Engineer: The target is a DUF2777 domain-containing protein, with this sequence: MEKRMNQLERCDRRWCNGYLLIENGHCLIEDEEGDIMLPESLQSTMICLKENDRWTKGELLGSMILHENGELLDIQGGEEIQYTASLAKGLLDLLMFVPENVFYDIIAQIEQLGFSVYDCVFSSFHSFQQVSFFQFSTDTQSLALQCHHDFALGQIRFEWTTSDGHRSVSQFDGI

The starting minibinder is: MEIEVKTKKELMKVVGKEFFGIDDVEVEVGSNFKAIKNWILSNASEVESVEYDEEKKVLILKLK

The predicted pose of the binder on its target:
């Protein structure tokens, strides 16, 4: 599992737009549609902060921002930021569930189609489900992944569909 | 009929549970709303529209 986490850590990161909130002295991150995450869920504390119509780099430290110029800024709430996308839980669970060869094939296929594991916006997966699905999105394209697990045969089939009409299928035994 | 929800996470919990019998759909913070909207419209025939109301800061799920 450490080898898989190291590989995932090296995959291309995606930057998301959002806002900082302060609630009861605690910093939160809100996306453009109101979904909330804890900063502790970020893989990196590095953010971009919008100041005077410019993006500047900073590091998120509790309820403070360490600005790239060395200054510590108090978070007031409402600051416009960019932060790195989280790895979708359902996708992580799939990637930890499958054999090693399937793990690398899934990552390679995502990357060959022009996406990152961090582009997964929507997932439904459990190891006991016969059908699971994942939705990936970039600014210009989307990718649907369906996972079909035949428990009786020990087979798993992946169906990949992009918004520009690319379709592919892969199947693995011994699951 | 219209259902108002505050977040994409709540939207997909409603859609997943009511139309697909799925209790544990995960939606990531920062996820592309357009992609979620298009998926719902393609897969849930009961849904007429999905929109974000910026003034109310709510997502509106309209049923046929």
């Amino acid at each position: 599992m450490e080898k898989r986490m190291n590989q995932l850590e090296r995959c291309d990161r995606r930057w998301c737009n959002g806002y900082l909130l302060i609630e009861n002295g605690h910093c939160l991150i809100e996306d453009e549609e109101g979904d909330i995450m804890l900063p502790e869920s970020l893989q990196s504390t590095m953010i971009c902060l919008k100041e005077n119509d410019r993006w500047t780099k900073g590091e998120l430290l509790g309820s403070m921002i360490l600005h790239e110029n060395g200054e510590l800024l108090d978070i007031q709430g409402g600051e416009e930021i960019q932060y790195t996308a989280s790895l979708a839980k359902g996708l992580l669970d799939l990637l930890m569930f499958v054999p090693e060869n399937v793990f690398y094939d899934i990552i390679a296929q995502i990357e060959q189609l022009g996406f990152s594991v961090y582009d997964c916006v929507f997932s439904s997966f459990h190891s006991f489900q016969q059908v699971s699905f994942f939705q990936f999105s970039t600014d210009t394209q989307s990718l649907a992944l369906q996972c079909h697990h035949d428990f009786a045969l020990g087979q798993i089939r992946f169906e990949w569909t992009t918004s520009d009409g690319h379709r592919s299928v892969s199947q693995f035994d011994g699951i | 009929m219209e259902i108002e929800v505050k977040t994409k996470k709540e939207l997909m919990k409603v859609v997943g549970k009511e139309f697909f019998g799925i209790d544990d759909v995960e939606v990531e913070v920062g996820s592309n709303f357009k992609a979620i909207k298009n998926w719902i419209l393609s897969n849930a025939s009961e849904v007429e529209s999905v929109e974000y109301d910026e003034e109310k800061k709510v997502l509106i799920l309209k049923l046929k």

Analyst: Every structure and outcome here is a computer prediction, and none has been measured.

Engineer: The first variant changes G to S at position 30, in a binder loop, and L to Y at position 59, in the third strand. What happens?

Analyst: It ranks better and becomes the parent sequence. The starting design has no reliable placement on the target. Now Y59 lies against target E33 and hydrogen-bonds to target D35, which leucine's side chain cannot do, while S30 brushes target C16 and A85. Either change could be responsible.

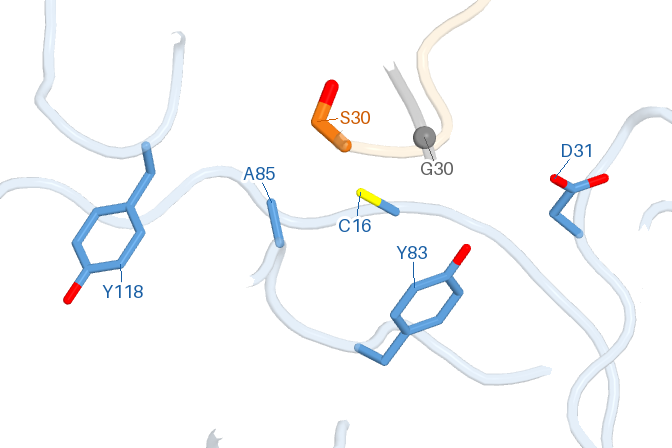
G to S at position 30 near target C16 and A85, with the old side chain gray, the new one orange and target residues blue. Each close-up shows one of several predicted models, with close polar atoms joined by dashes; a bond that most other predictions lack is treated as absent in the text.

Engineer: What about E to Y at position 26 with S to I at position 30, both in that loop?

Analyst: Computed binding goes down sharply. In the parent sequence, E26 pairs backbone to backbone with target S123. The variant cannot be placed with confidence, and the two changes cannot be judged separately.

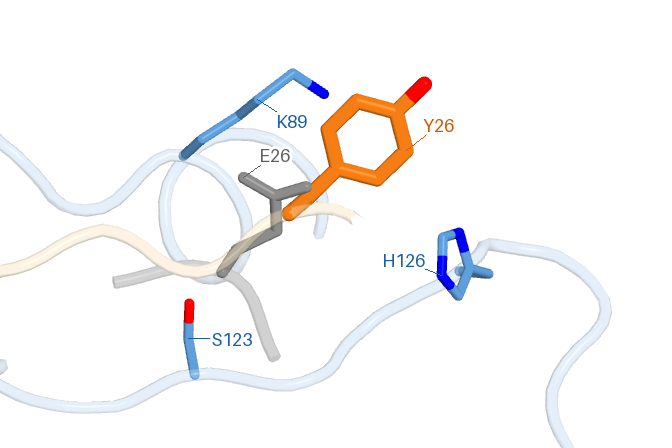
E to Y at position 26, overlaid on the earlier pose, near target K89, S123 and H126.

Engineer: And V to E at loop position 27?

Analyst: That ranks worse, and the pose becomes uncertain. V27 only grazes target V121, but a charge may be unwelcome beside that nonpolar side chain.

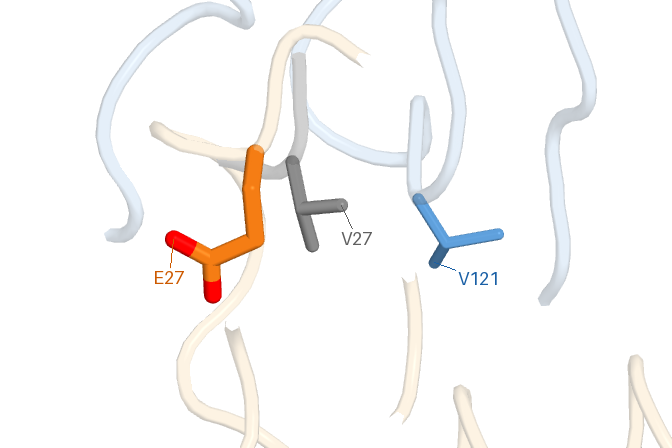
V to E at position 27 beside target V121.

Engineer: How does F to L at position 33, in the second helix, fare?

Analyst: Computed binding goes down, with no dependable pose. Binder F33 rests against target E33, and the smaller leucine may not replace the ring's broad contact.

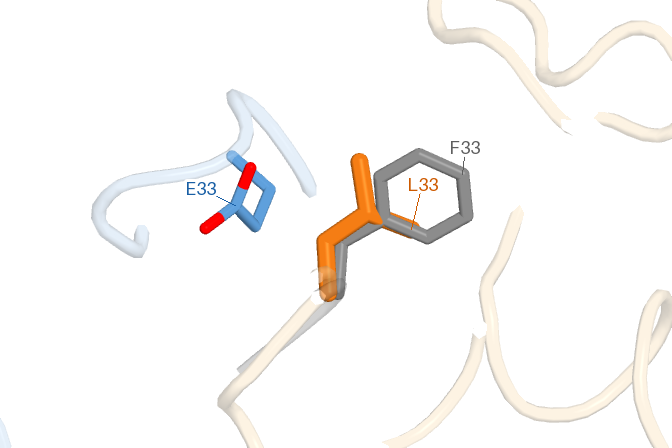
F to L at binder position 33 beside target E33.

Engineer: Next come A to E at position 35, in the same helix, and Y to E at position 52, in the second strand.

Analyst: The variant ranks far worse and has no settled position. Binder A35 sits against target S137 and T138, while Y52 leans on target E33 and hydrogen-bonds to its backbone. The new negative charges would lie near target D139 and E33, so repulsion at either is plausible.

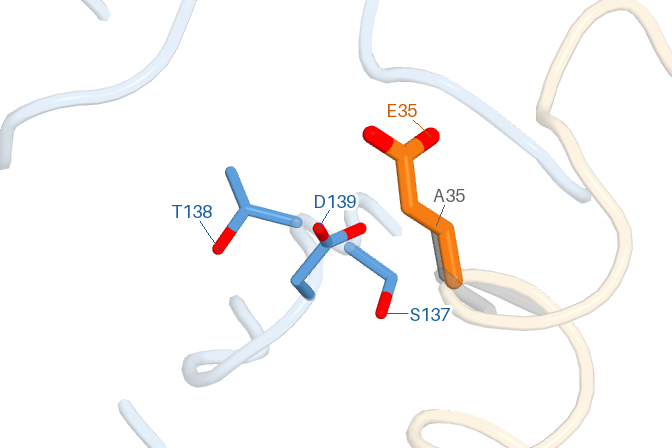
A to E at position 35, overlaid on the earlier pose, near target S137, T138 and D139.

Engineer: What does E to N at loop position 28 do?

Analyst: Computed binding goes up, so the change is kept. E28 simply rested on target A88. N28 keeps that contact, hydrogen-bonds to the backbone of target S86 and C120, and lies against target V121, pairing with its backbone. Unlike glutamate, its amide can donate hydrogen bonds, which probably suits this spot. Binder K8, S30 and S31 gain contacts too.

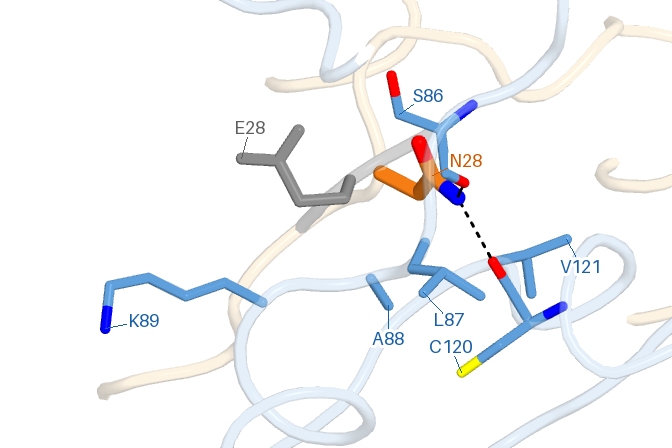
E to N at position 28 among target S86, A88, C120 and V121.

Engineer: And T to S at position 7, in a loop?

Analyst: It ranks better and joins the parent sequence. Both residues only skim target D35, so the local contacts do not explain the gain. Elsewhere, the backbone of binder S30 gains a hydrogen bond to target R14.

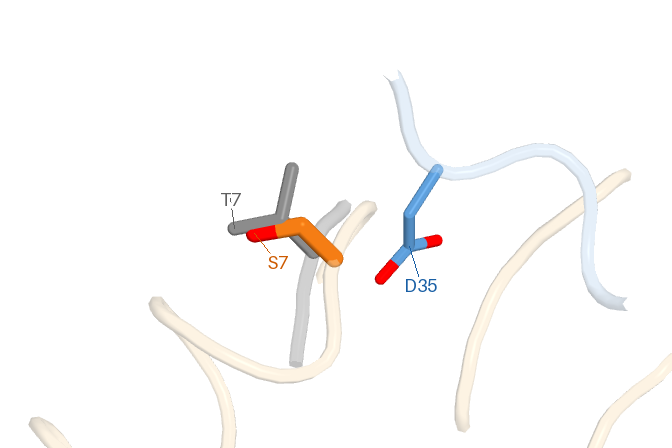
T to S at position 7 near target D35.

Engineer: Suppose we change E to S at position 26 and A to S at position 35.

Analyst: Computed binding goes down a long way. S26 keeps the backbone pairing with target S123 but loses glutamate's contacts with target K89 and G90. Binder S35 touches the same residues as alanine did. Binder N28 and S30 gain hydrogen bonds to target S86, but K8 loses its salt bridge to target D35, and S30 its bond to target R14.

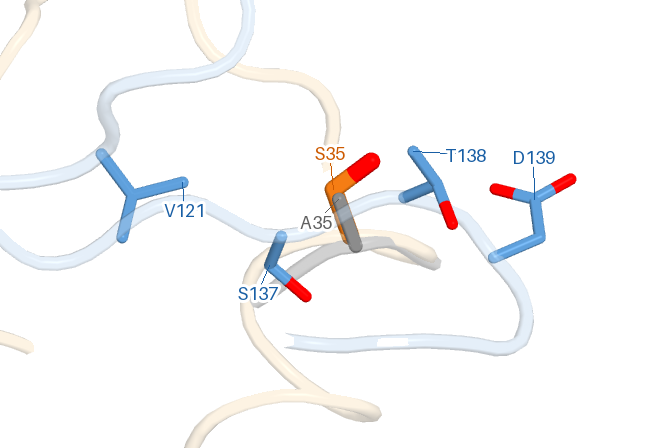
A to S at position 35 near target S137 and T138.

Engineer: What if A to S at position 35 comes with V to P at loop position 29?

Analyst: This pair ranks better, and both carry forward. V29 sat against target S41, whereas P29 lightly touches target D31, M37 and S41, and position 35 keeps its contacts. Proline might stiffen the loop, though its effect is not isolated. Since serine is tolerated at 35 here, the previous drop more likely came from position 26.

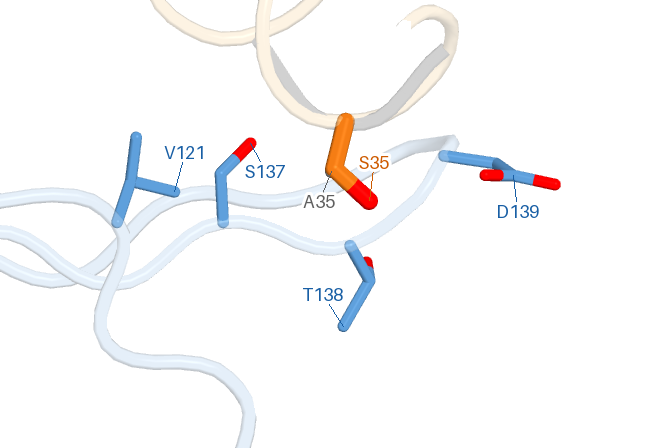
A to S at position 35 beside target S137, T138 and D139.

Engineer: How about E to G at position 26 with S to D at position 30?

Analyst: It ranks much worse, without a trustworthy pose. Glycine removes the side chain that meets target K89 and may loosen the loop. S30 fits against target A85 and hydrogen-bonds to target R14 and the backbone of S86, where aspartate may be hard to accommodate.

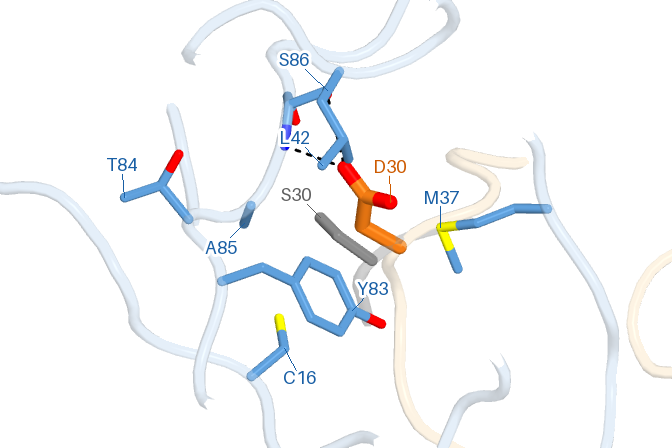
S to D at position 30 near target C16, A85 and S86.

Engineer: And D to E at loop position 24 with S to I at position 30?

Analyst: Computed binding goes down steeply, and placement is again unclear. A longer side chain could disturb the hydrogen bond from D24 to target H126, while isoleucine adds bulk and lacks serine's hydroxyl. Each replacement of S30 has ranked far worse, though always alongside another change.

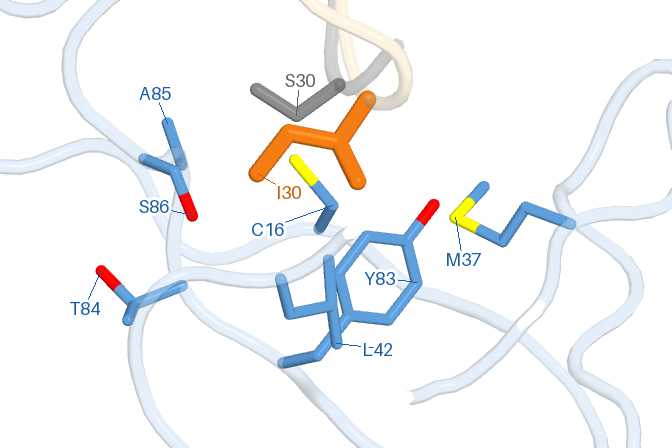
S to I at position 30 near target M37, A85 and S86.

Engineer: What about K to R at position 8, in the first helix, with P to Y at position 29?

Analyst: The variant ranks far worse and finds no clear pose. K8 forms salt bridges with target D31, E33 and D35. Arginine keeps the charge but changes its shape, and tyrosine may crowd the space beside target S41. Either could be the cause.

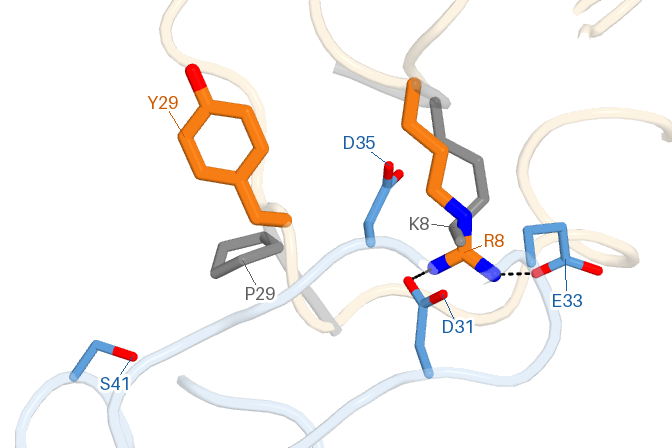
K to R at position 8 and P to Y at position 29 near target D31, E33, D35 and S41.

Engineer: Now G to L at position 16, in the first helix, and V to I at position 27.

Analyst: Computed binding goes up, and both enter the parent sequence. G16 had no stable contact, whereas L16 reaches target F122. I27, like valine, just brushes target V121 and F122. Added nonpolar contact is a plausible reason, though neither change is tested alone. Binder N28 and P29 also settle against target S86, while E26 loses its hold on target K89 and S123.

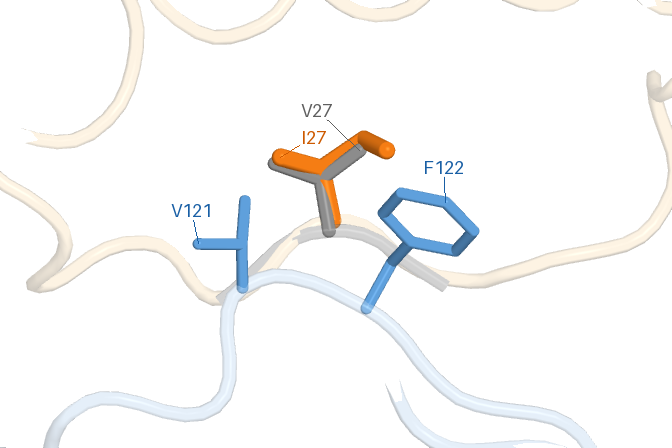
V to I at position 27 near target V121 and F122.

Engineer: What happens with K to L at position 8 and N to V at position 43, in the second helix?

Analyst: It ranks much worse, with the pose in doubt. Leucine cannot form lysine's salt bridges, and valine cannot replace the side-chain hydrogen bonding of N43, which binds target S142 in the model. Both losses could matter.

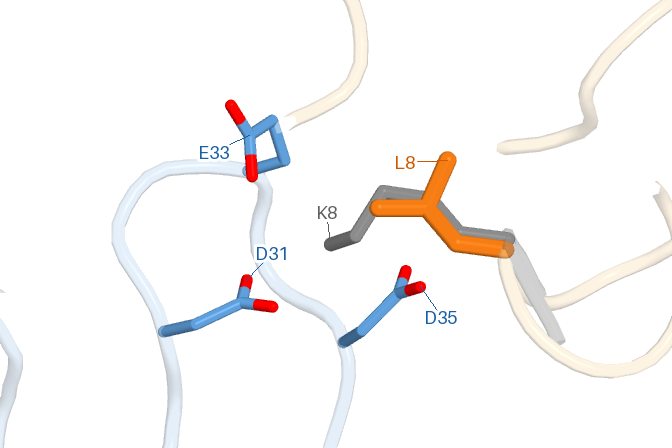
K to L at position 8, overlaid on the earlier pose, near target D31, E33 and D35.

Engineer: And N to Q at position 28 with N to G at position 43?

Analyst: Computed binding goes far down, leaving no reliable placement. Glutamine keeps the amide but may overshoot the backbone of target S86 and C120. Glycine gives up the side chain facing target S142 and may weaken the helix.

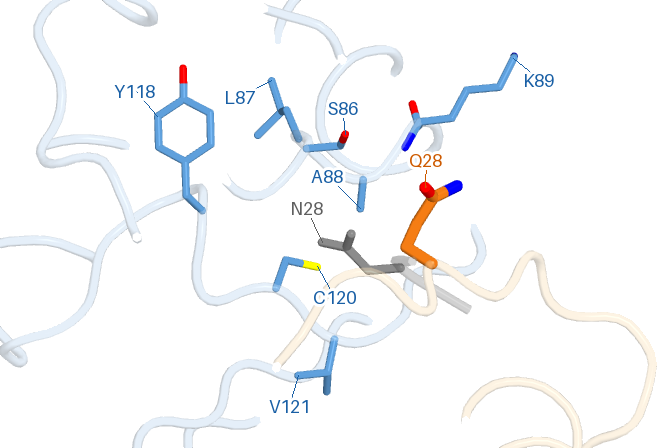
N to Q at position 28 near target S86, C120 and V121.

Engineer: What does E to W at position 26 do?

Analyst: It ranks better and is kept. E26 was by now making only glancing contacts. W26 spreads across target S86, L87, A88 and F125 and restores the backbone pairing with target S123, while binder K8, V25 and W39 gain contacts. Its large ring seems to suit this mostly nonpolar patch. The earlier tyrosine came with isoleucine at 30 and a different parent sequence, so it says little about aromatic rings here.

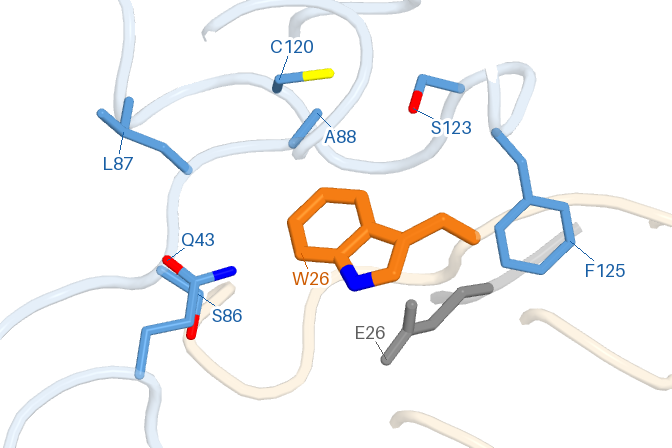
E to W at position 26 among target S86, L87, A88 and F125.

Engineer: And W to I at position 39, in the second helix?

Analyst: Computed binding goes down sharply. W39 lies against target V121, F122, Q135 and S137, with hydrogen bonds to the last two. I39 keeps only its packing with V121 and S137, probably because it is smaller and lacks the ring's NH donor. Binder I22, N28 and S31 gain contacts, but K8, M12 and W26 lose some.

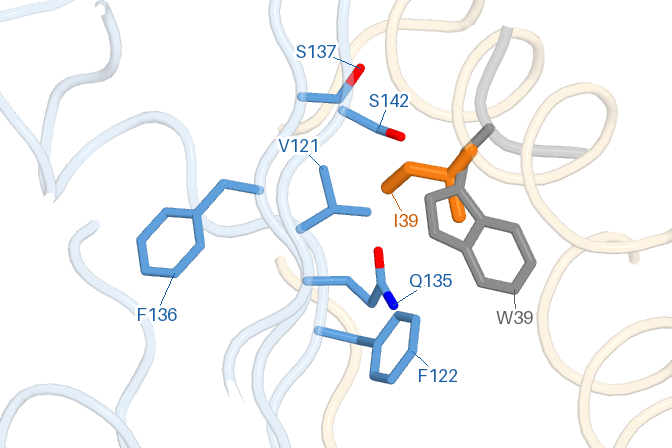
W to I at position 39 near target V121, F122, Q135 and S137.

Engineer: Which design is best overall?

Analyst: The variant that introduces W26 ranks far better than the start and has a confidently predicted interface. Its sequence is: MEIEVKSKKELMKVVLKEFFGIDDVWINPSSNFKSIKNWILSNASEVESVEYDEEKKVYILKLK

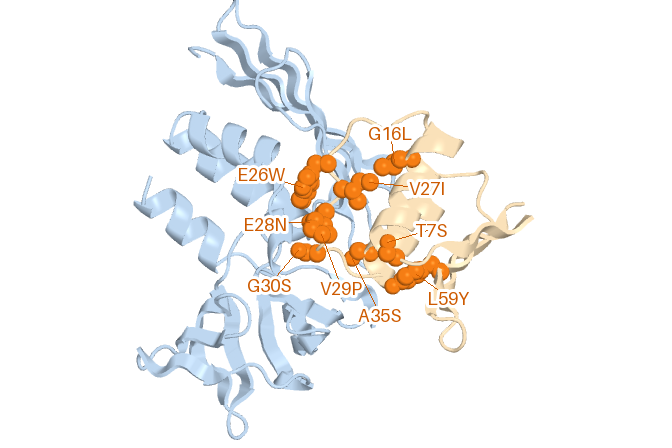
The final complex, with the target pale blue, the binder pale orange and side chains that differ from the start as orange spheres.

Engineer: So what does this target want from a binder?

Analyst: The predictions favor nonpolar cover over target V121, F122 and F125, supplied by binder M12, L16, V25 and the tryptophans at 26 and 39. They favor a loop that pairs with the backbone of target V121 and S123, with asparagine at 28 to donate hydrogen bonds. The target's acidic D31, E33 and D35 are met by lysine at 8 and aromatic residues at 33, 52 and 59. Binder S35, N38 and N43 offer hydrogen bonds along target S137 to S142.

Single changes argue against a negative charge at binder position 27 and against replacing the rings at 33 or 39 with smaller side chains. Paired changes suggest, less firmly, keeping K8, S30 and N43, and avoiding tiny residues at 26 or acidic ones at 35 and 52.